The target was a GAF domain-containing protein from Bacillales, possibly a single domain of it: MELSKKVWKRFVQEGVLDSARLSKRIAESWYRCRKAGVNPYSGEGREILSHHHLSDRKERHKALLNVASPFIDQLYKNIKGSGSIVLLIDPEGYVLKMKGDPPILQMAQNINFVEGVKWTEEEVGTNAIGTSLHTGEPIMVVGAEHYALASQHWTCAAAPIRDQQGNILGVLDVSGPRREDG

The starting design was a 64-residue minibinder: MSEEEEEEERELARRHRRQRRNGFEEVLEERKKDDDDDDDDDDEILRFLFIILLLIDILSELLD

Predicted complex (target, then binder):
């Protein structure tokens, strides 16, 4: 099931994709990340909005937040205790809202996966949020499929939210750290 | 709003629902190729993605 870390390591070090098991969308994303010079070894979130700028951004997207928040809260209640977190992201890749159990939120905080962070392919490499924004399609990114080493402890799934004109209004994501030893 | 404008909006919405469904089907197909592993974490996240897609349909209606 899981892509070998050796496949990832060879790609980021040598530019050679040594597996037929990587999906087309993830492979294309890996090549984009390498071409853009994304550093796979420093894949913590780097751009985090100040409180003031995050407040501004939440106000600009308040229709999305007001409509989506009850569904996010309900989804969180259904997944509470599962080791997963729920996120709402704006169309530029900034995390607006994040719900999860405190220990899991702490694990996310350790890589700056927090409200106000920009979580795009350019910032952190291949990931469910940024790659979903790029393709406009749902995606699941598992373990070593992540371009950033820091994210390889996680499995994430995301899909864009669109209006009737096709404009991406945001992204909804569920992410969970992988269970070790079983 | 004219009838023609309403019909264009309905057609665009149908196209976006197709795009979401096609994307989800590709995710399912990719994960089926790894069915030799017992991976409950991936199954759980896939189930949550399906729920997300249902919520996105609802959110699309409410945000218009």
């Amino acid at each position: 099931m899981e892509l070998s870390k050796k496949v990832w390591k060879r790609f980021v070090q040598e530019g050679v994709l040594d597996s037929a098991r990587l999906s087309k969308r993830i492979a294309e994303s890996w090549y984009r990340c390498r071409k853009a010079g994304v550093n796979p070894y420093s894949g913590e979130g780097r751009e985090i909005l100040s409180h003031h700028h995050l407040s501004d951004r939440k106000e600009r997207h308040k229709a999305l937040l007001n409509v989506a928040s009850p569904f996010i809260d309900q989804l969180y209640k259904n997944i509470k205790g599962s080791g997963s977190i729920v996120l709402l992201i704006d169309p530029e890749g900034y995390v607006l809202k994040m719900k999860g159990d405190p220990p899991i939120l702490q694990m996310a905080q350790n890589i700056n996966f927090v409200e106000g962070v920009k979580w795009t392919e350019e910032e952190v490499g291949t990931n469910a949020i940024g790659t979903s924004l790029h393709t406009g399609e749902p995606i699941m990114v598992v373990g070593a499929e992540h371009y950033a080493l820091a994210s390889q402890h996680w499995t994430c799934a995301a899909a864009p939210i669109r209006d009737q004109q096709g404009n991406i209004l945001g992204v909804l994501d569920v992410s969970g750290p992988r269970r070790e030893d079983g | 709003m004219s009838e023609e404008e309403e019909e264009e909006e309905r057609e665009l919405a149908r196209r976006h629902r197709r795009q979401r469904r096609n994307g989800f089907e590709e995710v399912l197909e990719e994960r089926k190729k790894d069915d030799d592993d017992d991976d409950d974490d991936d199954d759980e996240i896939l189930r949550f993605l399906f729920i997300i897609l249902l919520l996105i349909d609802i959110l699309s209606e409410l945000l218009d």

The site centred on a largely hydrophobic stretch of target strands, including M140, A157, I161, L172 and V174, bordered by a helix bearing V67 and F71. Polar target residues such as R25, R162, Q164 and R179 lined the rim. The binder laid its second helix along the hydrophobic surface, with its first helix alongside.

All structures and binding effects described here came from computation, not measurement. Each variant carried one or more swaps and was compared with the reference, the best design up to that point.

## Variant 1: I45M

The I45M swap was predicted to stabilize the complex greatly. In the binder's second helix, I45 had rested against target M140, T155 and A157. Methionine kept those partners and also reached C156, V174 and S175. Its longer, unbranched side chain probably filled space over the strands that isoleucine could not. This variant became the reference.

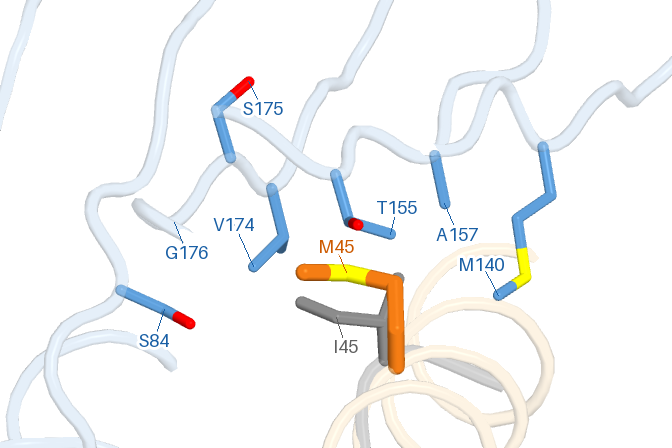
The I45M swap is shown with the old side chain in gray, the new one in orange and target residues, including M140, A157 and V174, in blue. Throughout, dashed lines are the polar contacts of just the one model drawn; the description keeps to bonds found in a majority of the models.

## Variant 2: E26Y, D36F, D64H

For predicted binding, E26Y, D36F and D64H together were inconsequential. In the first helix, Y26 replaced a salt bridge to target R25 with packing against the same arginine. Binder loop position 36 had no lasting contact in either form, and terminal H64 only grazed target Q164, where aspartate had rested. The salt bridge appeared replaceable, and the reference stood.

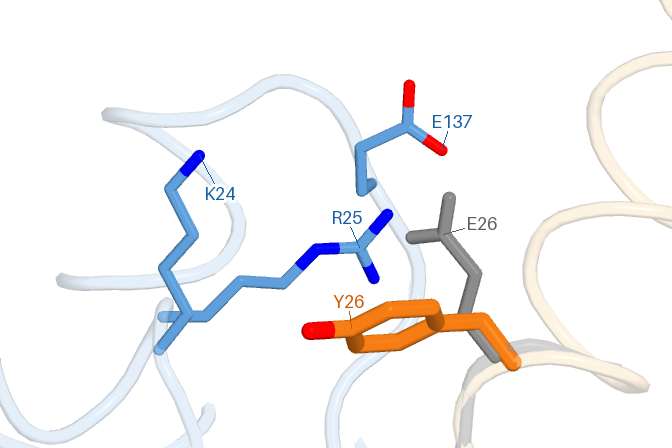
E26Y is shown beside target K24, R25 and E137.

## Variant 3: E44A, L46F, L62I

With E44A, L46F and L62I, the binder's engagement with the target was expected to be severely impaired. These second-helix swaps changed little locally: A44 lost a faint contact with target S82, F46 still met M140, and I62 still met V67 and F71. Binder V27 and M45 lost target I139 and C156, respectively, but the contacts did not explain so large a drop. The swaps were discarded.

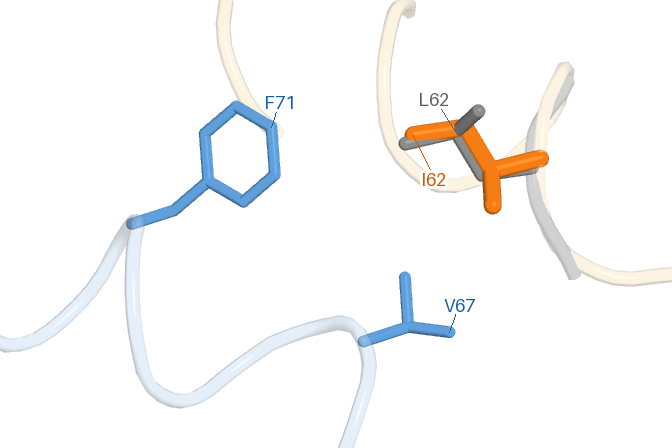
L62I is shown with target V67 and F71.

## Variant 4: D41Y, S60Q, L62V

According to the prediction, the variant with D41Y, S60Q and L62V bound worse than the reference. Early in the second helix, Y41 gave up a salt bridge and hydrogen bond to target R179 for hydrogen bonds to S84 and the G176 backbone. Binder Q60 retained the bond to the target's R162 backbone, while the shorter V62 lost target F71. Either loss might have mattered, and the reference was kept.

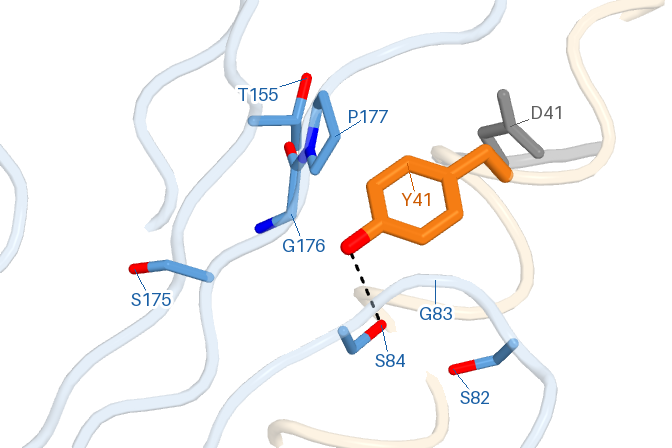
D41Y is shown near target S84, T155 and G176.

## Variant 5: A13M, V27R, L46Y

Set against the reference, the variant with A13M, V27R and L46Y was judged worse in modelled binding. Binder M13 gained packing with target Q164 and Q165, and Y46 stayed on M140. In the first helix, R27 abandoned valine's hydrophobic partners, target I139 and M140, for a salt bridge to E137 that left it near the positive R25. That exchange was a plausible cost, though it was not tested alone. None of the swaps was retained.

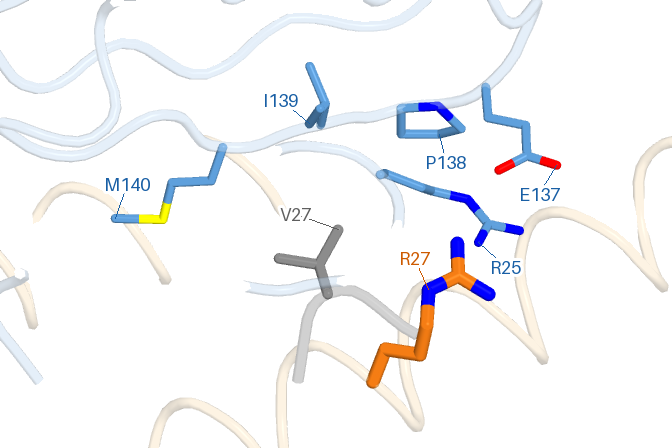
V27R is shown among target R25, E137, I139 and M140.

## Variant 6: E30K, L53E, L55F

The computed outcome of E30K, L53E and L55F was a strongly destabilized complex. In the reference, binder E30 had paired with target R25, L53 had leaned on P138, and L55 had met F71, L75 and L172. The variant could not be placed reliably, so its contacts were unknown. Reversing a charge beside arginine, adding one to a nonpolar patch and enlarging a packed side chain were all possible liabilities. The reference remained.

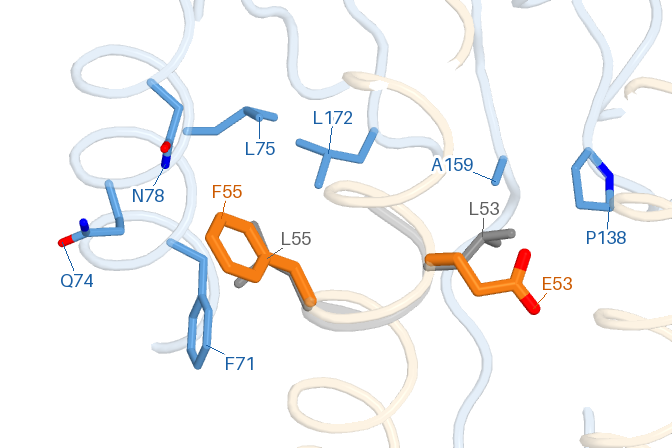
L55F and L53E are shown with target F71, L75, P138 and L172.

## Variant 7: E26S, E44M, L49V

For modelled binding, E26S, E44M and L49V together were harmful. Binder S26 lost the salt bridge to target R25, while M44 settled against S82. In the middle of the second helix, V49 only brushed target A157, which leucine had contacted firmly, and binder M45 lost A157 too. Thinner coverage of that strand may have contributed. The set was dropped.

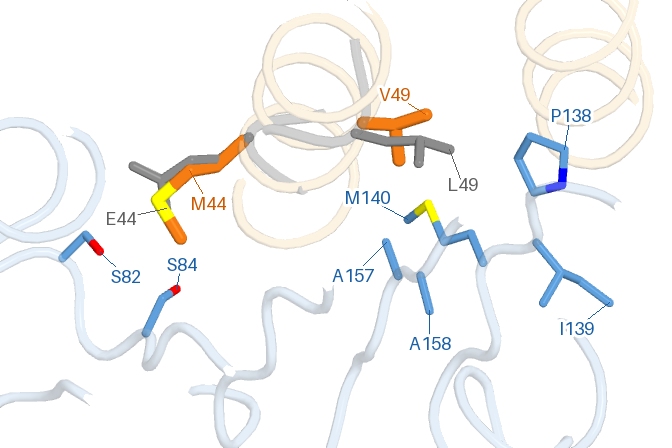
L49V and E44M are shown near target S82, M140 and A157.

## Variant 8: V27I, D41E, I52L

Once the binder took on V27I, D41E and I52L, its engagement was predicted to be enhanced. The larger I27 added target P138 to valine's partners, I139 and M140. Binder E41 kept the hydrogen bond to the target's R179 backbone but not the salt bridge, and L52 met target L172, D173 and V174 as isoleucine had. These conservative swaps probably refined the fit, although none could be credited separately. All three joined I45M in the new reference.

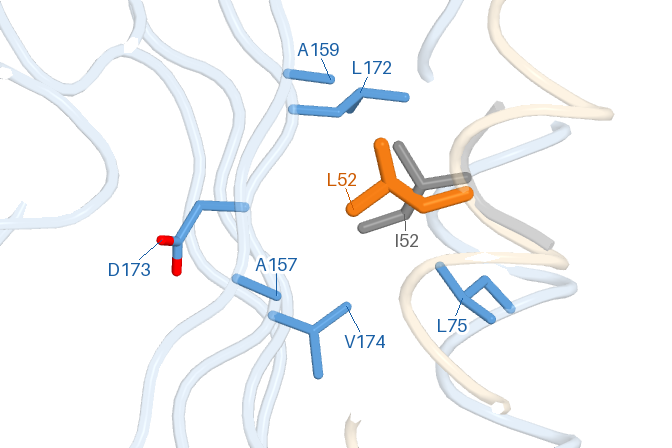
I52L is shown against target L172, D173 and V174.

## Variant 9: L53E

The prediction had the L53E variant binding far worse than the reference. Leucine had projected from the second helix onto target P138, whereas glutamate found no stable partner. Binder M45 and L52 also lost contact with target A157 and D173, respectively. A carboxylate is costly to remove from water, which probably made it a poor match for this nonpolar patch. Leucine stayed.

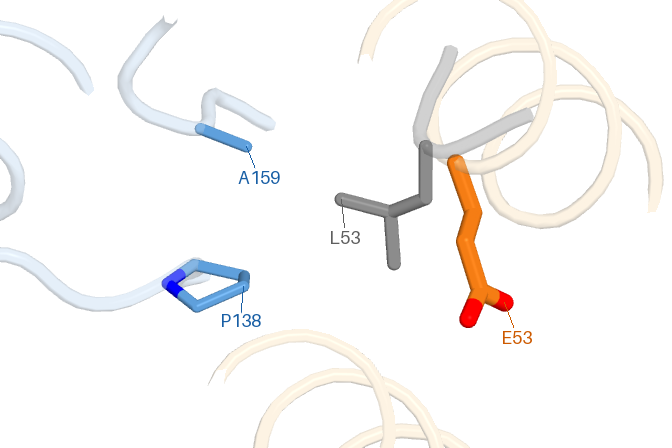
L53E is shown beside target P138 and A159.

## Variant 10: N22K

Compared with the reference, the N22K variant was judged equivalent in computed binding. Neither asparagine nor lysine made lasting contact with the target from this first-helix position, so the added charge presumably had little to act on. The swap was not carried forward.

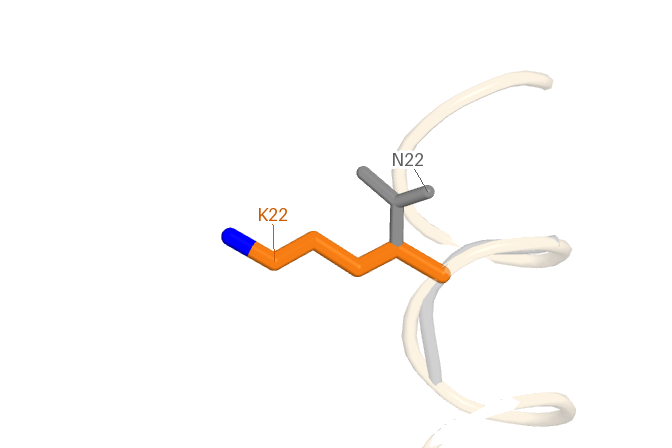
N22K is shown with no target residue close enough to draw.

## Variant 11: L59I, S60E, L62I

Together, L59I, S60E and L62I left the predicted stability of the complex about unchanged. Late in the second helix, I59 kept target V67, A68 and F71 but lost I161, while I62 kept V67 and F71. Binder E60 preserved the hydrogen bond to the target's R162 backbone. The target helix seemed to accept either leucine or its equally hydrophobic isomer. The reference stood.

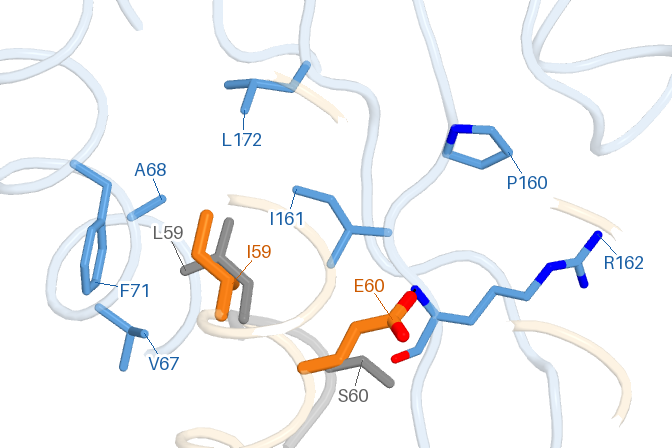
L59I and S60E are shown with target V67, F71, I161 and R162.

## Variant 12: F24D

For predicted binding, F24D was very harmful. In the first helix, F24 had made no persistent target contact, and aspartate actually gained one with P138, so the local contacts did not explain the result. Farther away, binder L12 lost target Q165, and binder H16 lost R162 and G166. The aromatic ring may have supported the arrangement of the binder's helices, or a charge may have been unwelcome beside P138. Phenylalanine stayed.

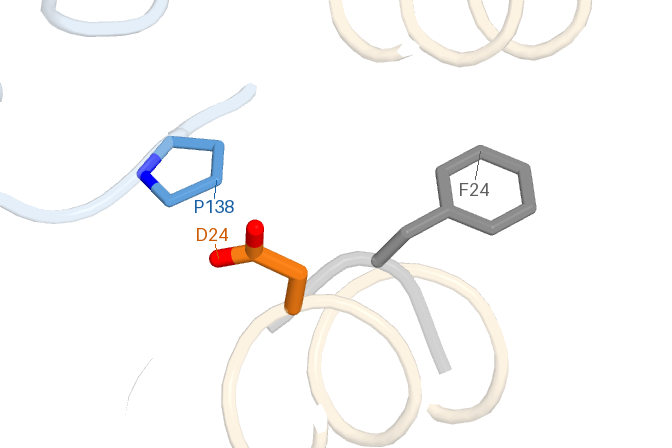
F24D is shown next to target P138.

## Variant 13: S60E

With S60E alone, the binder's engagement was expected to be preserved. Serine had hydrogen-bonded to the target's R162 backbone and made a backbone hydrogen bond with Q164. Glutamate kept the former, lost the latter and lay against R162, apparently an even trade at the polar rim. The reference did not change.

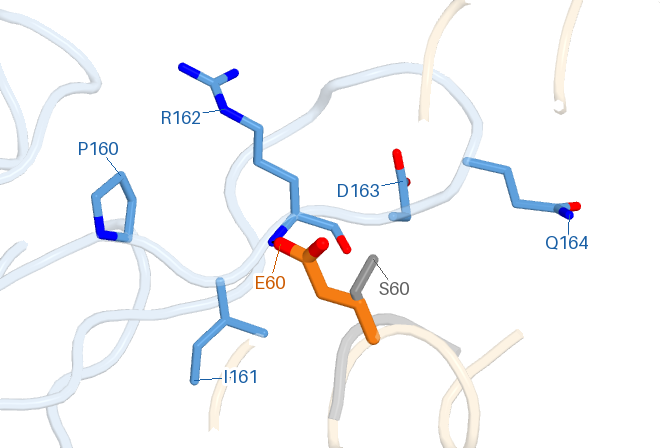
S60E is shown alongside target R162, D163 and Q164.

## Variant 14: E9L, L12Y, E26L

As modelled, the variant with E9L, L12Y and E26L bound worse than the reference. All three swaps lay in the first helix. L9 touched target Q165 but could not reproduce glutamate's hydrogen bond, Y12 left Q165 and only skimmed Q164, and L26 replaced the salt bridge to target R25 with packing. Greasier side chains may have suited this polar edge poorly, but their separate effects were unresolved. The set was discarded.

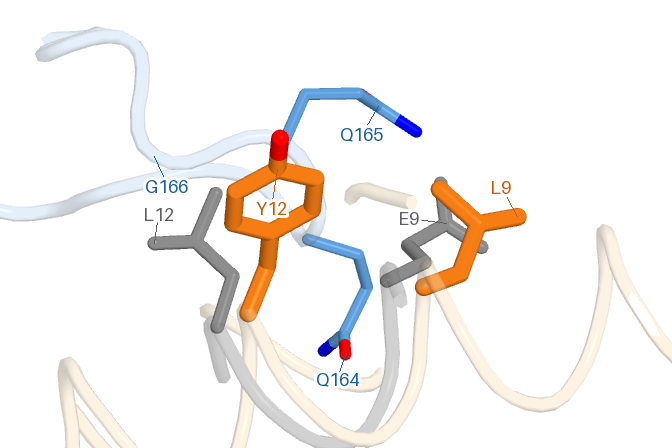
L12Y and E9L are shown near target Q164, Q165 and G166.

## Variant 15: E9K, D35G, L49A

Weighed against the reference, the variant with E9K, D35G and L49A was judged far worse in predicted binding. Binder K9 hydrogen-bonded to target Q164 instead of Q165, and G35, in the loop, lost only a glancing contact with target R21. Binder A49 scarcely reached target A157, and M45 slipped off that residue as well. This echoed the variant containing L49V and suggested that leucine's length mattered, although neither swap was isolated. The reference was kept.

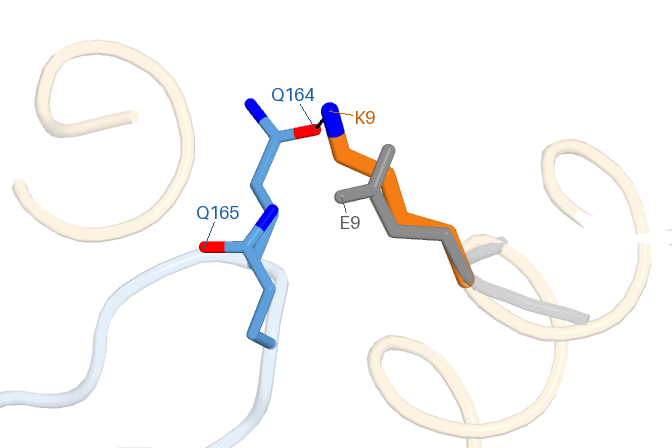
E9K is shown with target Q164 and Q165.

## Variant 16: E30V, F48L, I56A

The combination of E30V, F48L and I56A was computed to destabilize the complex greatly. Binder V30 made firmer contact with target S23, but the second helix lost coverage. F48 had spanned target I79, S82, S84 and V174, whereas leucine reached only V174. Binder A56 kept target I161 but lost A159, P160 and L172. Shrinking these central side chains probably left the interface underfilled, and the swaps were dropped.

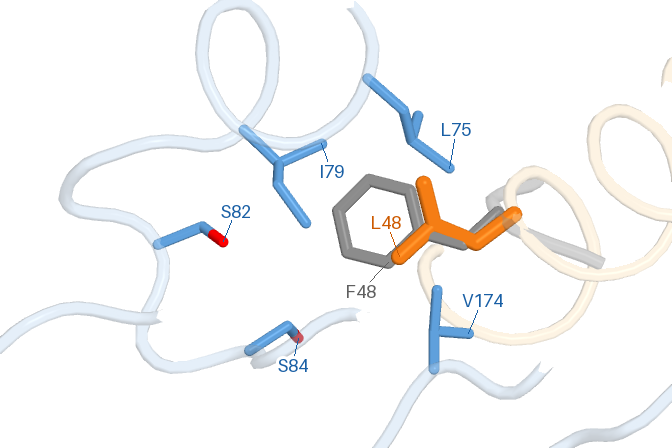
F48L is shown among target I79, S82, S84 and V174.

## Variant 17: D36E, E41K, L62W

For computed binding, D36E, E41K and L62W made little difference. In the binder's loop, E36 gained a salt bridge to target R21. Binder K41 left target R179 and hydrogen-bonded to S84 and the S82 backbone, while W62 kept target F71 but lost V67. Gains and losses may have balanced, and the reference remained.

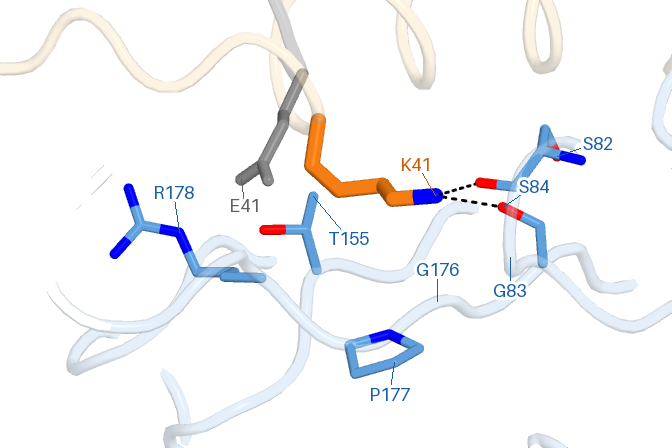
E41K is shown near target S82, S84, G176 and R178.

## Variant 18: L59I

With L59I alone, the binder was predicted to preserve its engagement. Isoleucine held on to target A68 and F71 but lost leucine's contacts with V67 and I161, while binder I51 picked up target L75. As in the earlier combination, hydrophobic character seemed to matter more here than exact branching. The swap was not adopted.

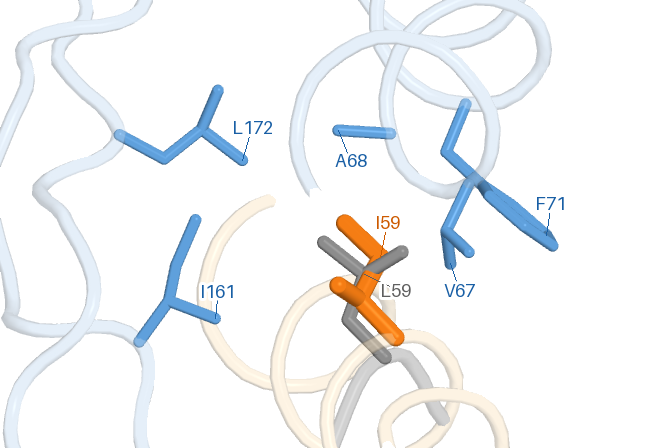
L59I is shown with target V67, A68, F71 and I161.

## What the predictions favored

The best design overall was variant 8, which carried V27I, D41E, I45M and I52L. Its interface was modelled with confidence, and it was predicted to bind far better than the start. Its sequence was: MSEEEEEEERELARRHRRQRRNGFEEILEERKKDDDDDDDEDDEMLRFLFILLLLIDILSELLD

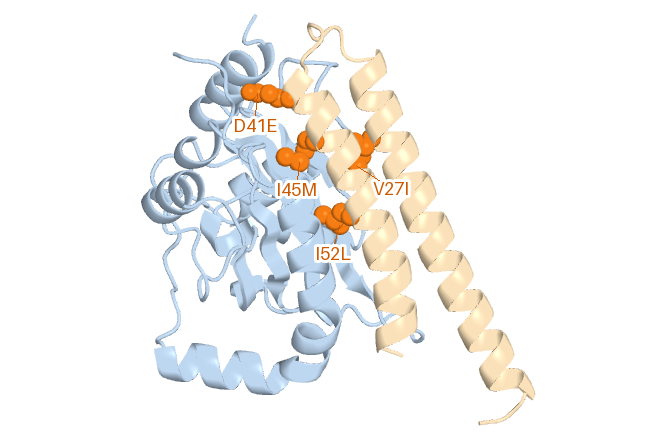
The whole final complex is shown with the target in pale blue, the binder in pale orange and the V27I, D41E, I45M and I52L side chains as orange spheres.

The predictions favored a binder helix that filled the hydrophobic surface of the target's strands. Single swaps gave the clearest evidence, supporting a long, flexible methionine at binder position 45 and leucine over glutamate at 53. Combined swaps pointed, less directly, to an aromatic ring at 48, leucine at 46, 49 and 52, and isoleucine at 27 and 56. Binder F24 was worth keeping even without a steady target contact.

Toward the edges, the predictions allowed more freedom. Binder positions 59 and 62 accepted other large hydrophobic side chains against target F71, position 60 took serine or glutamate beside target R162, and position 22 tolerated lysine. The favored design also kept polar partners at the rim, with binder E9 meeting target Q165, R31 meeting E145, and E41 and E44 meeting R179. The changes to avoid were acidic residues at binder positions 24 and 53 and, on the weaker evidence of combined swaps, smaller side chains at 48, 49 and 56, aromatics at 46, arginine at 27 and a broadly greasier first helix along the polar rim.